Mutating a nanobody against bacterial translation initiation factor IF-1

The starting design was a nanobody modelled with its three binding loops (CDRs) and part of its framework against bacterial translation initiation factor IF-1. All the structures and effects here came from structure prediction, and real binding may differ.

Target: MCWSDLGAPLLLRTRRHPPTLRPVSKDDHIEFDGVVIEVLTGGMFRVKIDDDHSVIAHLAGKMRKFRIKVVLGDRVKVAVSPYDPNRGRIIYRVR

Starting nanobody: QVQLVETGGGLVQAGGSLRLSCAASGRTISTYWIAWFRQAPGTEREFVALITVRGRTFYADSVKGRFVISRDNDKNMAYLQMNSLKSEDTAIYYCGAYPLTKYLSSGPNPGRIYWGQGTQVTVSS

Co-folded model of the target and the binder:
């Protein structure tokens, strides 16, 4: 259970960012080819990727914006973060 | 469960090389992705390199071309060869193992990462 908290207005960030101690971006991802092996609730999918490993994935926003549907058995490309390797984003459908 | 121990850290001059080792016990690593992360004081743990079960490798941009991750499943070992070291590479380096999640529905904790205790790398100018 997450709690809402209003009490964090203090900004003590320095004017200079430390150089590259933790290069984190939305583009830090590993792309895998995969097959949808299970359709889950909440718009989620279990996708088997090509290392005999599966991730729980959602459709990326672009796919949802264009109303691209994914079903059991579809071949897809999934973006996986090394910081959270059991979750992914389906970024396009290969078929 | 798998247990991981990192060795090979130490003090090295800029431009030098070190090879870190990650010894696994309890389970074979042949079905695990293996990664190296690092953490400098006052920062969050940062991705360095990853090697999959099939041997595909991935690197953070900051280390590409300088670091090489490898694995030796027969010895239950993974390695990080660090070349052309810079002062900004100074950190505690951690080995992590990502358990293979099969097709089947997994239990309450699928894909938990197992971490070692870390090894200090200090790069002096």

Residues are numbered sequentially along each chain, not by an antibody scheme. The nanobody's Trp33, in CDR1, lay against target Phe32, Ile49, His53 and Pro85. CDR2 covered target Ile30 and Phe32 and reached the acidic Asp50 and Asp51. CDR3 ran along target Asp52 to Ser54 and over to Pro85 and Asn86, while the framework's Phe37 and Phe47 rested on target Pro82 and Tyr83.

Each mutant of the nanobody was built on, and compared with, the best design so far, which we'll call the baseline.

1. The predicted outcome of Tyr98 to Gly with Thr101 to Gly, both in CDR3, was a large loss of binding. Tyr98 had rested on target Pro85 and hydrogen-bonded to the Pro82 backbone, while Thr101's backbone had bonded to target His53 and Ser54. No reliable pose emerged. Glycine removes side chains and loosens loops, but this pair couldn't tell us which mutation mattered.

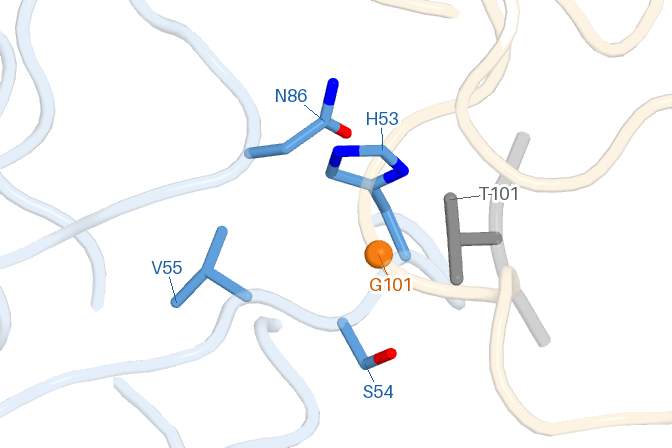
Thr101 to Gly, laid onto the earlier pose near target His53 and Ser54, with the old side chain gray, the new orange and target residues blue. Throughout, dashed lines are the polar contacts of just the one model drawn; a bond that most other predictions lack is treated as absent in the text.

2. The Trp33 to Tyr mutant was expected to lose affinity. Tryptophan had spanned target Phe32, Ile49, His53 and Pro85 and hydrogen-bonded to Asp51. Of these, tyrosine kept only His53. The pose shifted, bringing the nanobody's Tyr103 against target Asp52, but the smaller ring apparently couldn't fill the site.

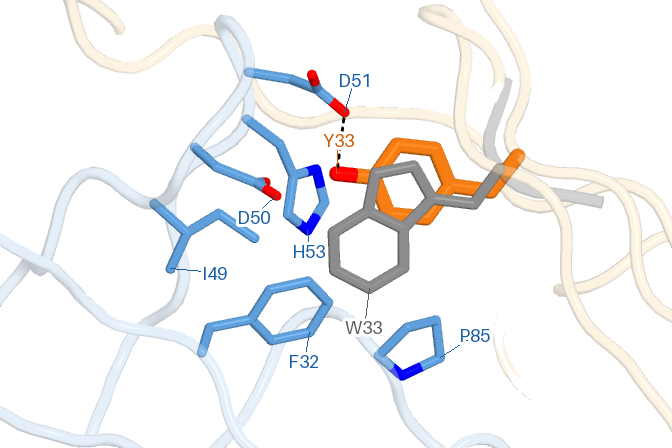
Trp33 to Tyr among target Phe32, Ile49, Asp51, His53 and Pro85.

3. For Leu50 to Glu in CDR2, the computed binding outcome against the baseline was a large loss. Leucine had sat against target Ile30, and with glutamate the model found no convincing pose. Burying a charge against that hydrocarbon side chain was probably costly.

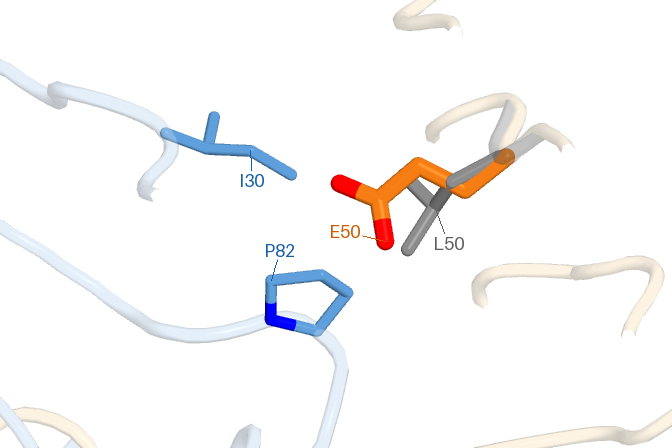
Leu50 to Glu, laid onto the earlier pose near target Ile30 and Pro82.

4. The predicted outcome of Leu100 to Lys in CDR3 was no real change in binding. Leucine had touched target Asp52 and His53, and lysine kept only Asp52. A positive charge seemed acceptable beside this acidic stretch, though no salt bridge appeared.

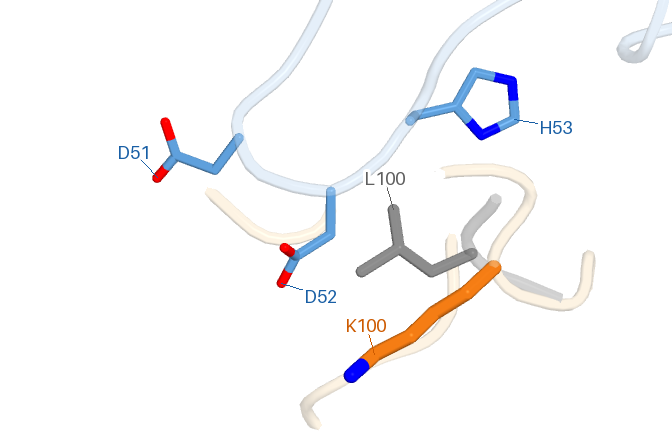
Leu100 to Lys beside target Asp51, Asp52 and His53.

5. The mutant combining Trp33 to Glu with Ile113 to Pro in CDR3 was expected to lose much of its affinity. Both original residues had touched target Pro85, and no dependable pose remained. Glutamate replaced a broad ring with a negative charge near target Asp51, and proline may have distorted the loop. Either could have been responsible.

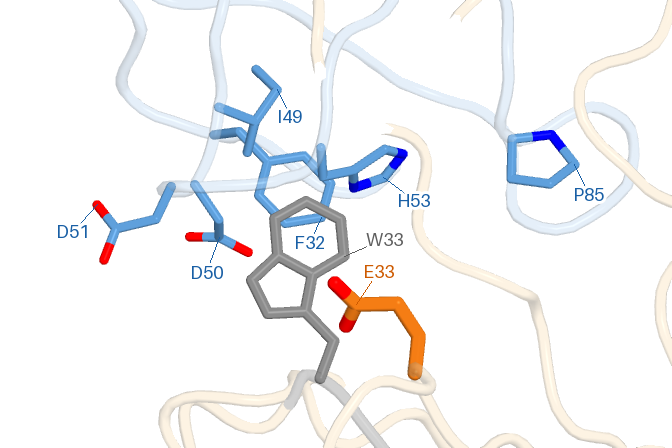
Trp33 to Glu near target Phe32, Ile49, Asp51, His53 and Pro85.

6. For Tyr98 to Trp with Tyr103 to Val in CDR3, the computed binding outcome was a wash. Tryptophan stayed on target Pro85 but lacked the hydrogen bond to Pro82, suggesting that bond was dispensable. Valine kept Tyr103's contact with target Lys48 and traded Ile37 for Asp52.

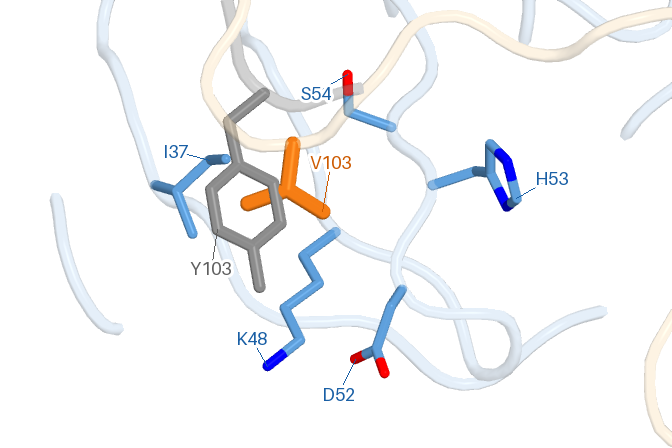
Tyr103 to Val near target Ile37, Lys48 and Asp52, with the old binder laid onto the new pose.

7. The predicted outcome of Ser106 to Pro with Arg112 to Glu, both in CDR3, was a gain in binding. Serine had no consistent target contact, and proline only grazed target Arg46. Arginine had brushed target Asn86, and glutamate found no lasting partner. These contacts didn't explain the gain, though loop stiffening or altered charge might. Both mutations entered the baseline.

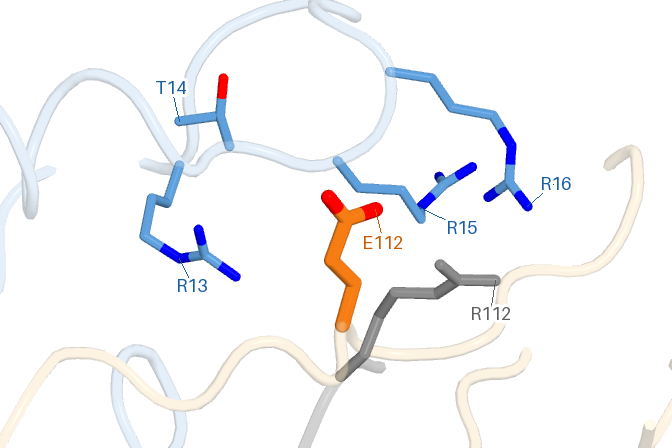
Arg112 to Glu near target Arg13, Arg15 and Arg16, with the old binder laid onto the new pose.

8. The mutant pairing Tyr98 to Gly with Pro110 to Ala in CDR3 was expected to lose affinity heavily. Tyr98 had held target Pro82 and Pro85, whereas Pro110 had no regular partner. No reliable pose emerged. Suspicion fell on the missing ring, although the proline could have been shaping the loop.

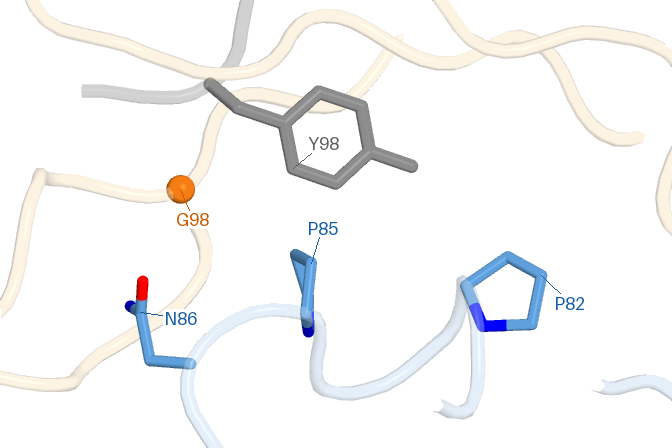
Tyr98 to Gly near target Pro82, Pro85 and Asn86.

9. For Thr52 to Trp in CDR2 with Ser105 to Thr in CDR3, the computed binding outcome was a large loss. Thr52 had touched target Phe32, and tryptophan also reached Ile49, Asp50 and His53. Position 105 skimmed target Arg46 before and after. Broader contact didn't account for a loss, but the new ring may have crowded the site used by the nanobody's Trp33.

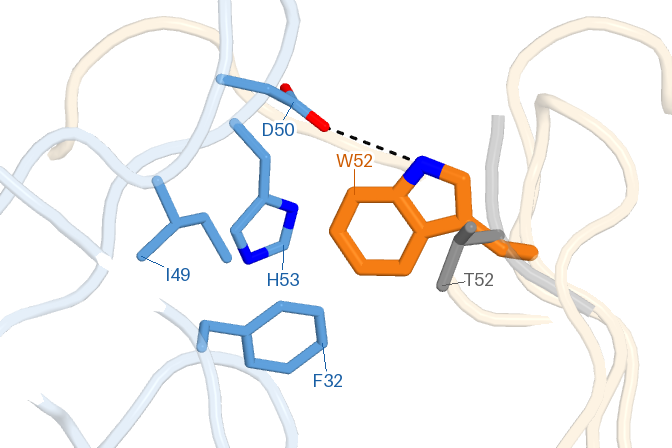
Thr52 to Trp among target Phe32, Ile49, Asp50 and His53.

10. The predicted outcome of Leu100 to Phe with Asn109 to Ser, both in CDR3, was essentially unchanged binding. Phenylalanine kept leucine's contact with target His53 and added Pro85. Serine settled against target Asn86, which asparagine had only brushed. There seemed to be room for a ring at position 100, without an evident reward.

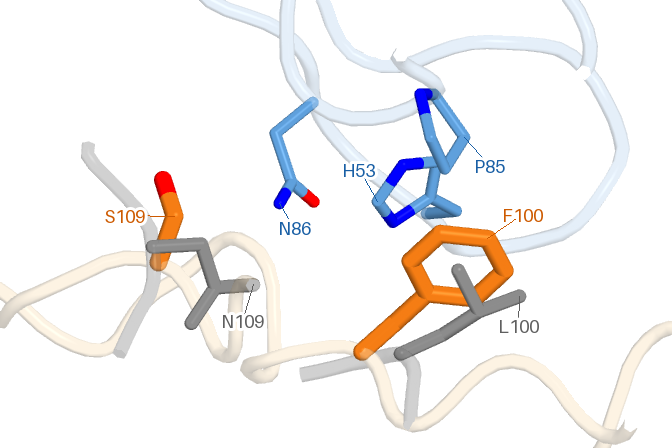
Leu100 to Phe and Asn109 to Ser near target His53, Pro85 and Asn86, with the old binder laid onto the new pose.

11. The mutant with Tyr98 to Gly alone was expected to lose much of its affinity. Without the side chain that met target Pro82 and Pro85, no credible pose was found. This mutation was therefore damaging by itself. Since tryptophan had been tolerated, the likely need was for bulk against Pro85.

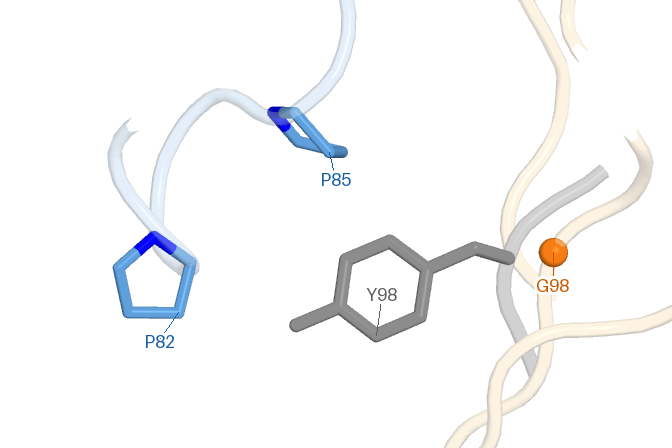
Tyr98 to Gly, laid onto the earlier pose near target Pro82 and Pro85.

12. For Tyr98 to Arg, the computed binding outcome was about even with the baseline. Arginine gave up the bond to target Pro82 but stayed on Pro85, touched Trp3, and hydrogen-bonded to His53, Asn86 and the Ser54 backbone. The pose shifted, and the nanobody's Leu50 left target Ile30. A long side chain could apparently stand in for a ring.

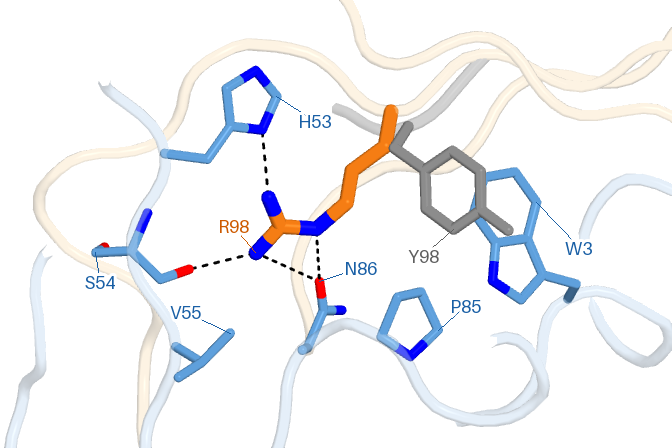
Tyr98 to Arg among target Trp3, His53, Ser54, Pro85 and Asn86, with the old binder laid onto the new pose.

13. The predicted outcome of Thr101 to Asn was no appreciable change in binding. In this baseline, threonine only skimmed target Asp52, His53 and Ser54. In a shifted pose, asparagine bonded to His53 and Ser54 through its backbone. Such bonds need no particular side chain, which may explain the tolerance.

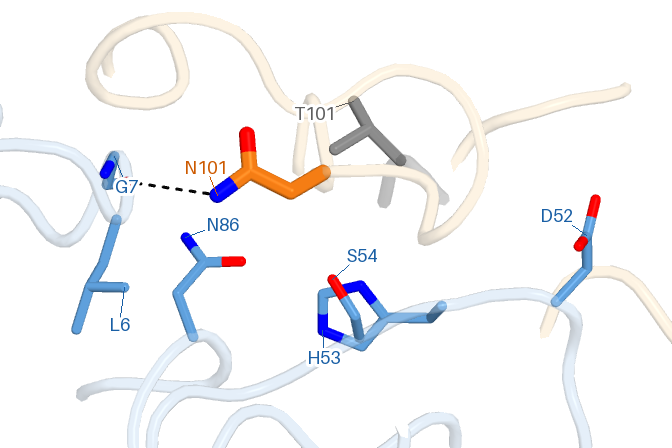
Thr101 to Asn beside target Asp52, His53 and Ser54.

14. The mutant combining Leu104 to Ile with Pro110 to Met in CDR3 was expected to keep the baseline's affinity. Neither original residue had a stable target contact. With the pose shifted, isoleucine grazed target Arg46 and Ser54, methionine met Asn86, and the nanobody's Thr52 bonded to target Asp51. The mutated positions appeared peripheral.

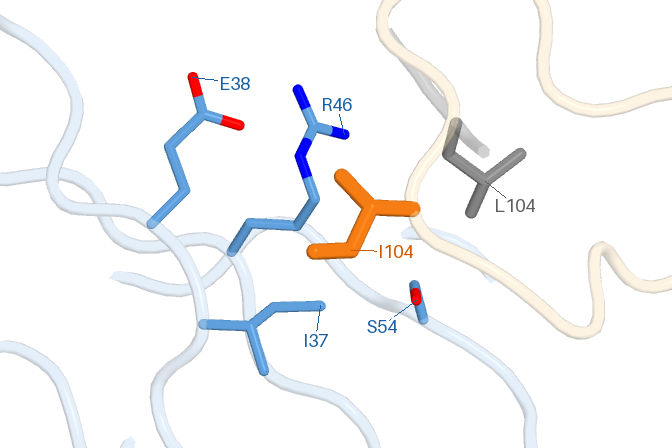
Leu104 to Ile near target Arg46 and Ser54, with the old binder laid onto the new pose.

15. For Trp33 to Tyr with Tyr103 to Ser, the computed binding outcome was a loss. In an altered pose, Tyr33 kept target Phe32 and His53 and hydrogen-bonded to Asp50 and His53, but lost Ile49 and Pro85. Position 103 touched the target only lightly, before and after. Echoing mutant 2, this suggested that polar bonds couldn't replace tryptophan's breadth, though the serine might have contributed.

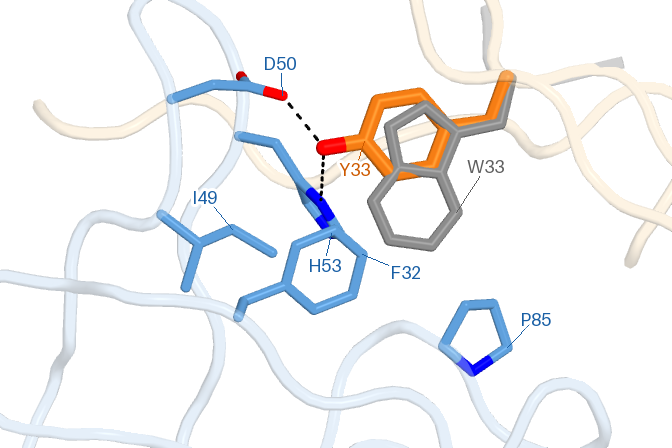
Trp33 to Tyr among target Phe32, Ile49, Asp50, His53 and Pro85.

16. The predicted outcome of Phe58 to Ile in CDR2 with Leu104 to Arg was a loss of binding. Phenylalanine had covered target Ile30 and Phe32, whereas isoleucine reached only Ile30, and the pose moved. Arginine brushed target Arg46, where leucine had no firm contact. Lost aromatic packing or repulsion between the arginines could each have been the cause.

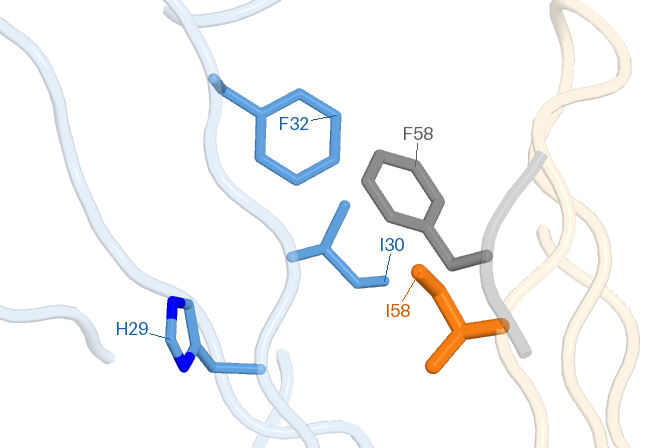
Phe58 to Ile beside target Ile30 and Phe32.

17. The Ile113 to Tyr mutant was expected to gain a great deal of affinity. In the baseline, isoleucine had no persistent target contact. Tyrosine lay on target Pro85 and hydrogen-bonded to the Pro82 backbone. As the pose shifted, the nanobody's Tyr98 switched its bond from Pro82 to the Asn86 backbone, and its Leu100 reached target Asp51. Aromatic rings pack well on proline, and this loop probably suited a further ring with a hydrogen-bond donor. This mutant became the baseline.

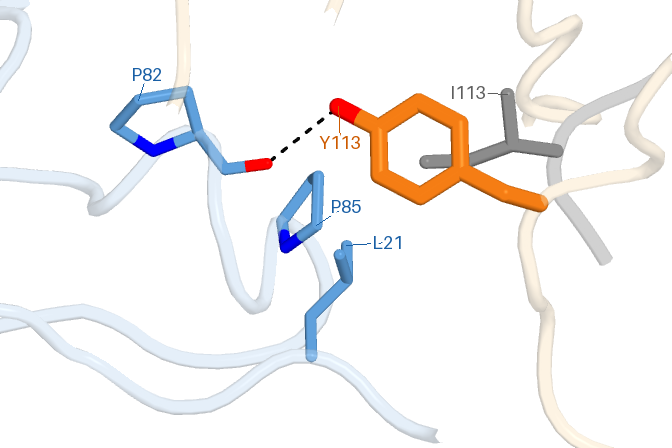
Ile113 to Tyr near target Leu21, Pro82 and Pro85.

18. For Lys102 to Arg in CDR3, the computed binding outcome was a wash. Arginine still touched target Asp52 but lacked lysine's salt bridge, and the nanobody's Leu100 slipped off target Asp51 as the pose moved. Keeping a positive charge nearby may have been enough.

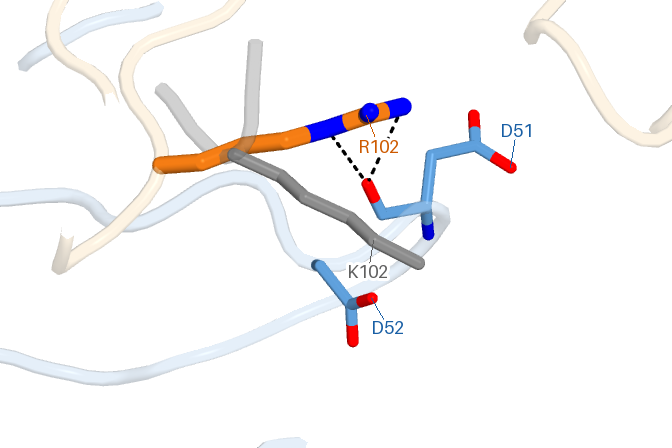
Lys102 to Arg beside target Asp51 and Asp52.

19. The predicted outcome of Leu100 to Asp was a loss of binding. Aspartate kept leucine's contact with target His53 but not Asp51. The nanobody's Trp33 and Val53 also lost their bonds to Asp51, although its Arg54 gained a salt bridge to target Asp52. Since lysine and phenylalanine had been tolerated here, repulsion from the target's aspartates was the likely problem.

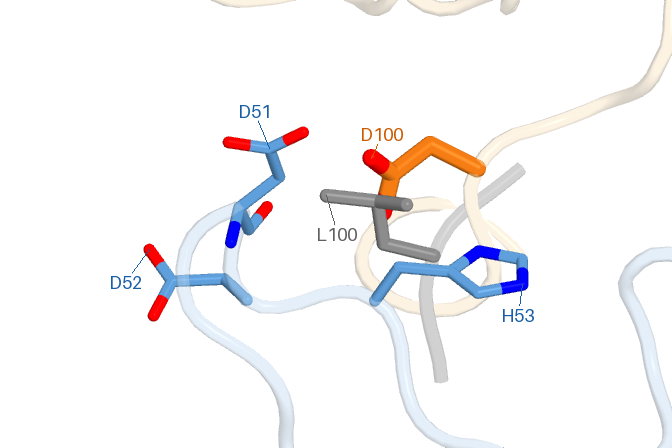
Leu100 to Asp beside target Asp51, Asp52 and His53.

The best design overall was mutant 17, carrying Ser106 to Pro, Arg112 to Glu and Ile113 to Tyr. It was predicted to bind far better than the start, with a confidently modelled interface.

Final nanobody: QVQLVETGGGLVQAGGSLRLSCAASGRTISTYWIAWFRQAPGTEREFVALITVRGRTFYADSVKGRFVISRDNDKNMAYLQMNSLKSEDTAIYYCGAYPLTKYLSPGPNPGEYYWGQGTQVTVSS

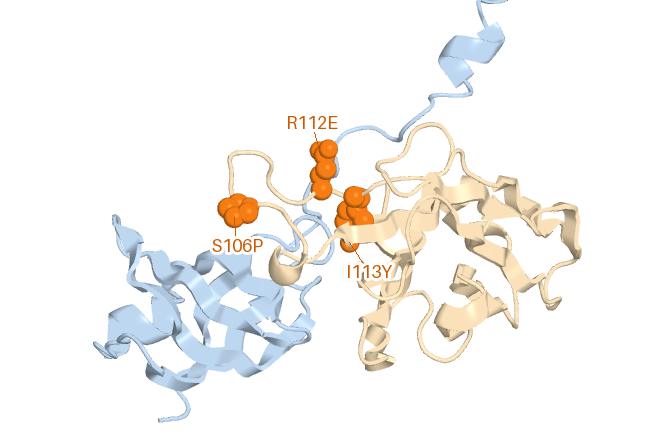
The final complex, with the target pale blue, the nanobody pale orange and side chains that differ from the start as orange spheres.

So what did this target want? The predictions favored large side chains around target Pro85: tryptophan at nanobody position 33, which also spanned target Phe32, Ile49 and His53; tyrosine at 113; and bulk at 98, where tyrosine, tryptophan and arginine all served. They favored hydrophobic cover for target Ile30 and Phe32, from the nanobody's Leu50 and probably Phe58. The framework's Phe37 and Phe47 stayed on target Tyr83, though neither was varied.

Along target Asp50 to Asp52, the best model placed the nanobody's Arg54, Arg56 and Lys102 in salt bridges, and arginine also served at 102. The predictions argued against acidic residues at nanobody positions 50 and 100, shrinking Trp33, glycine at 98 and, less certainly, a bulky ring at 52.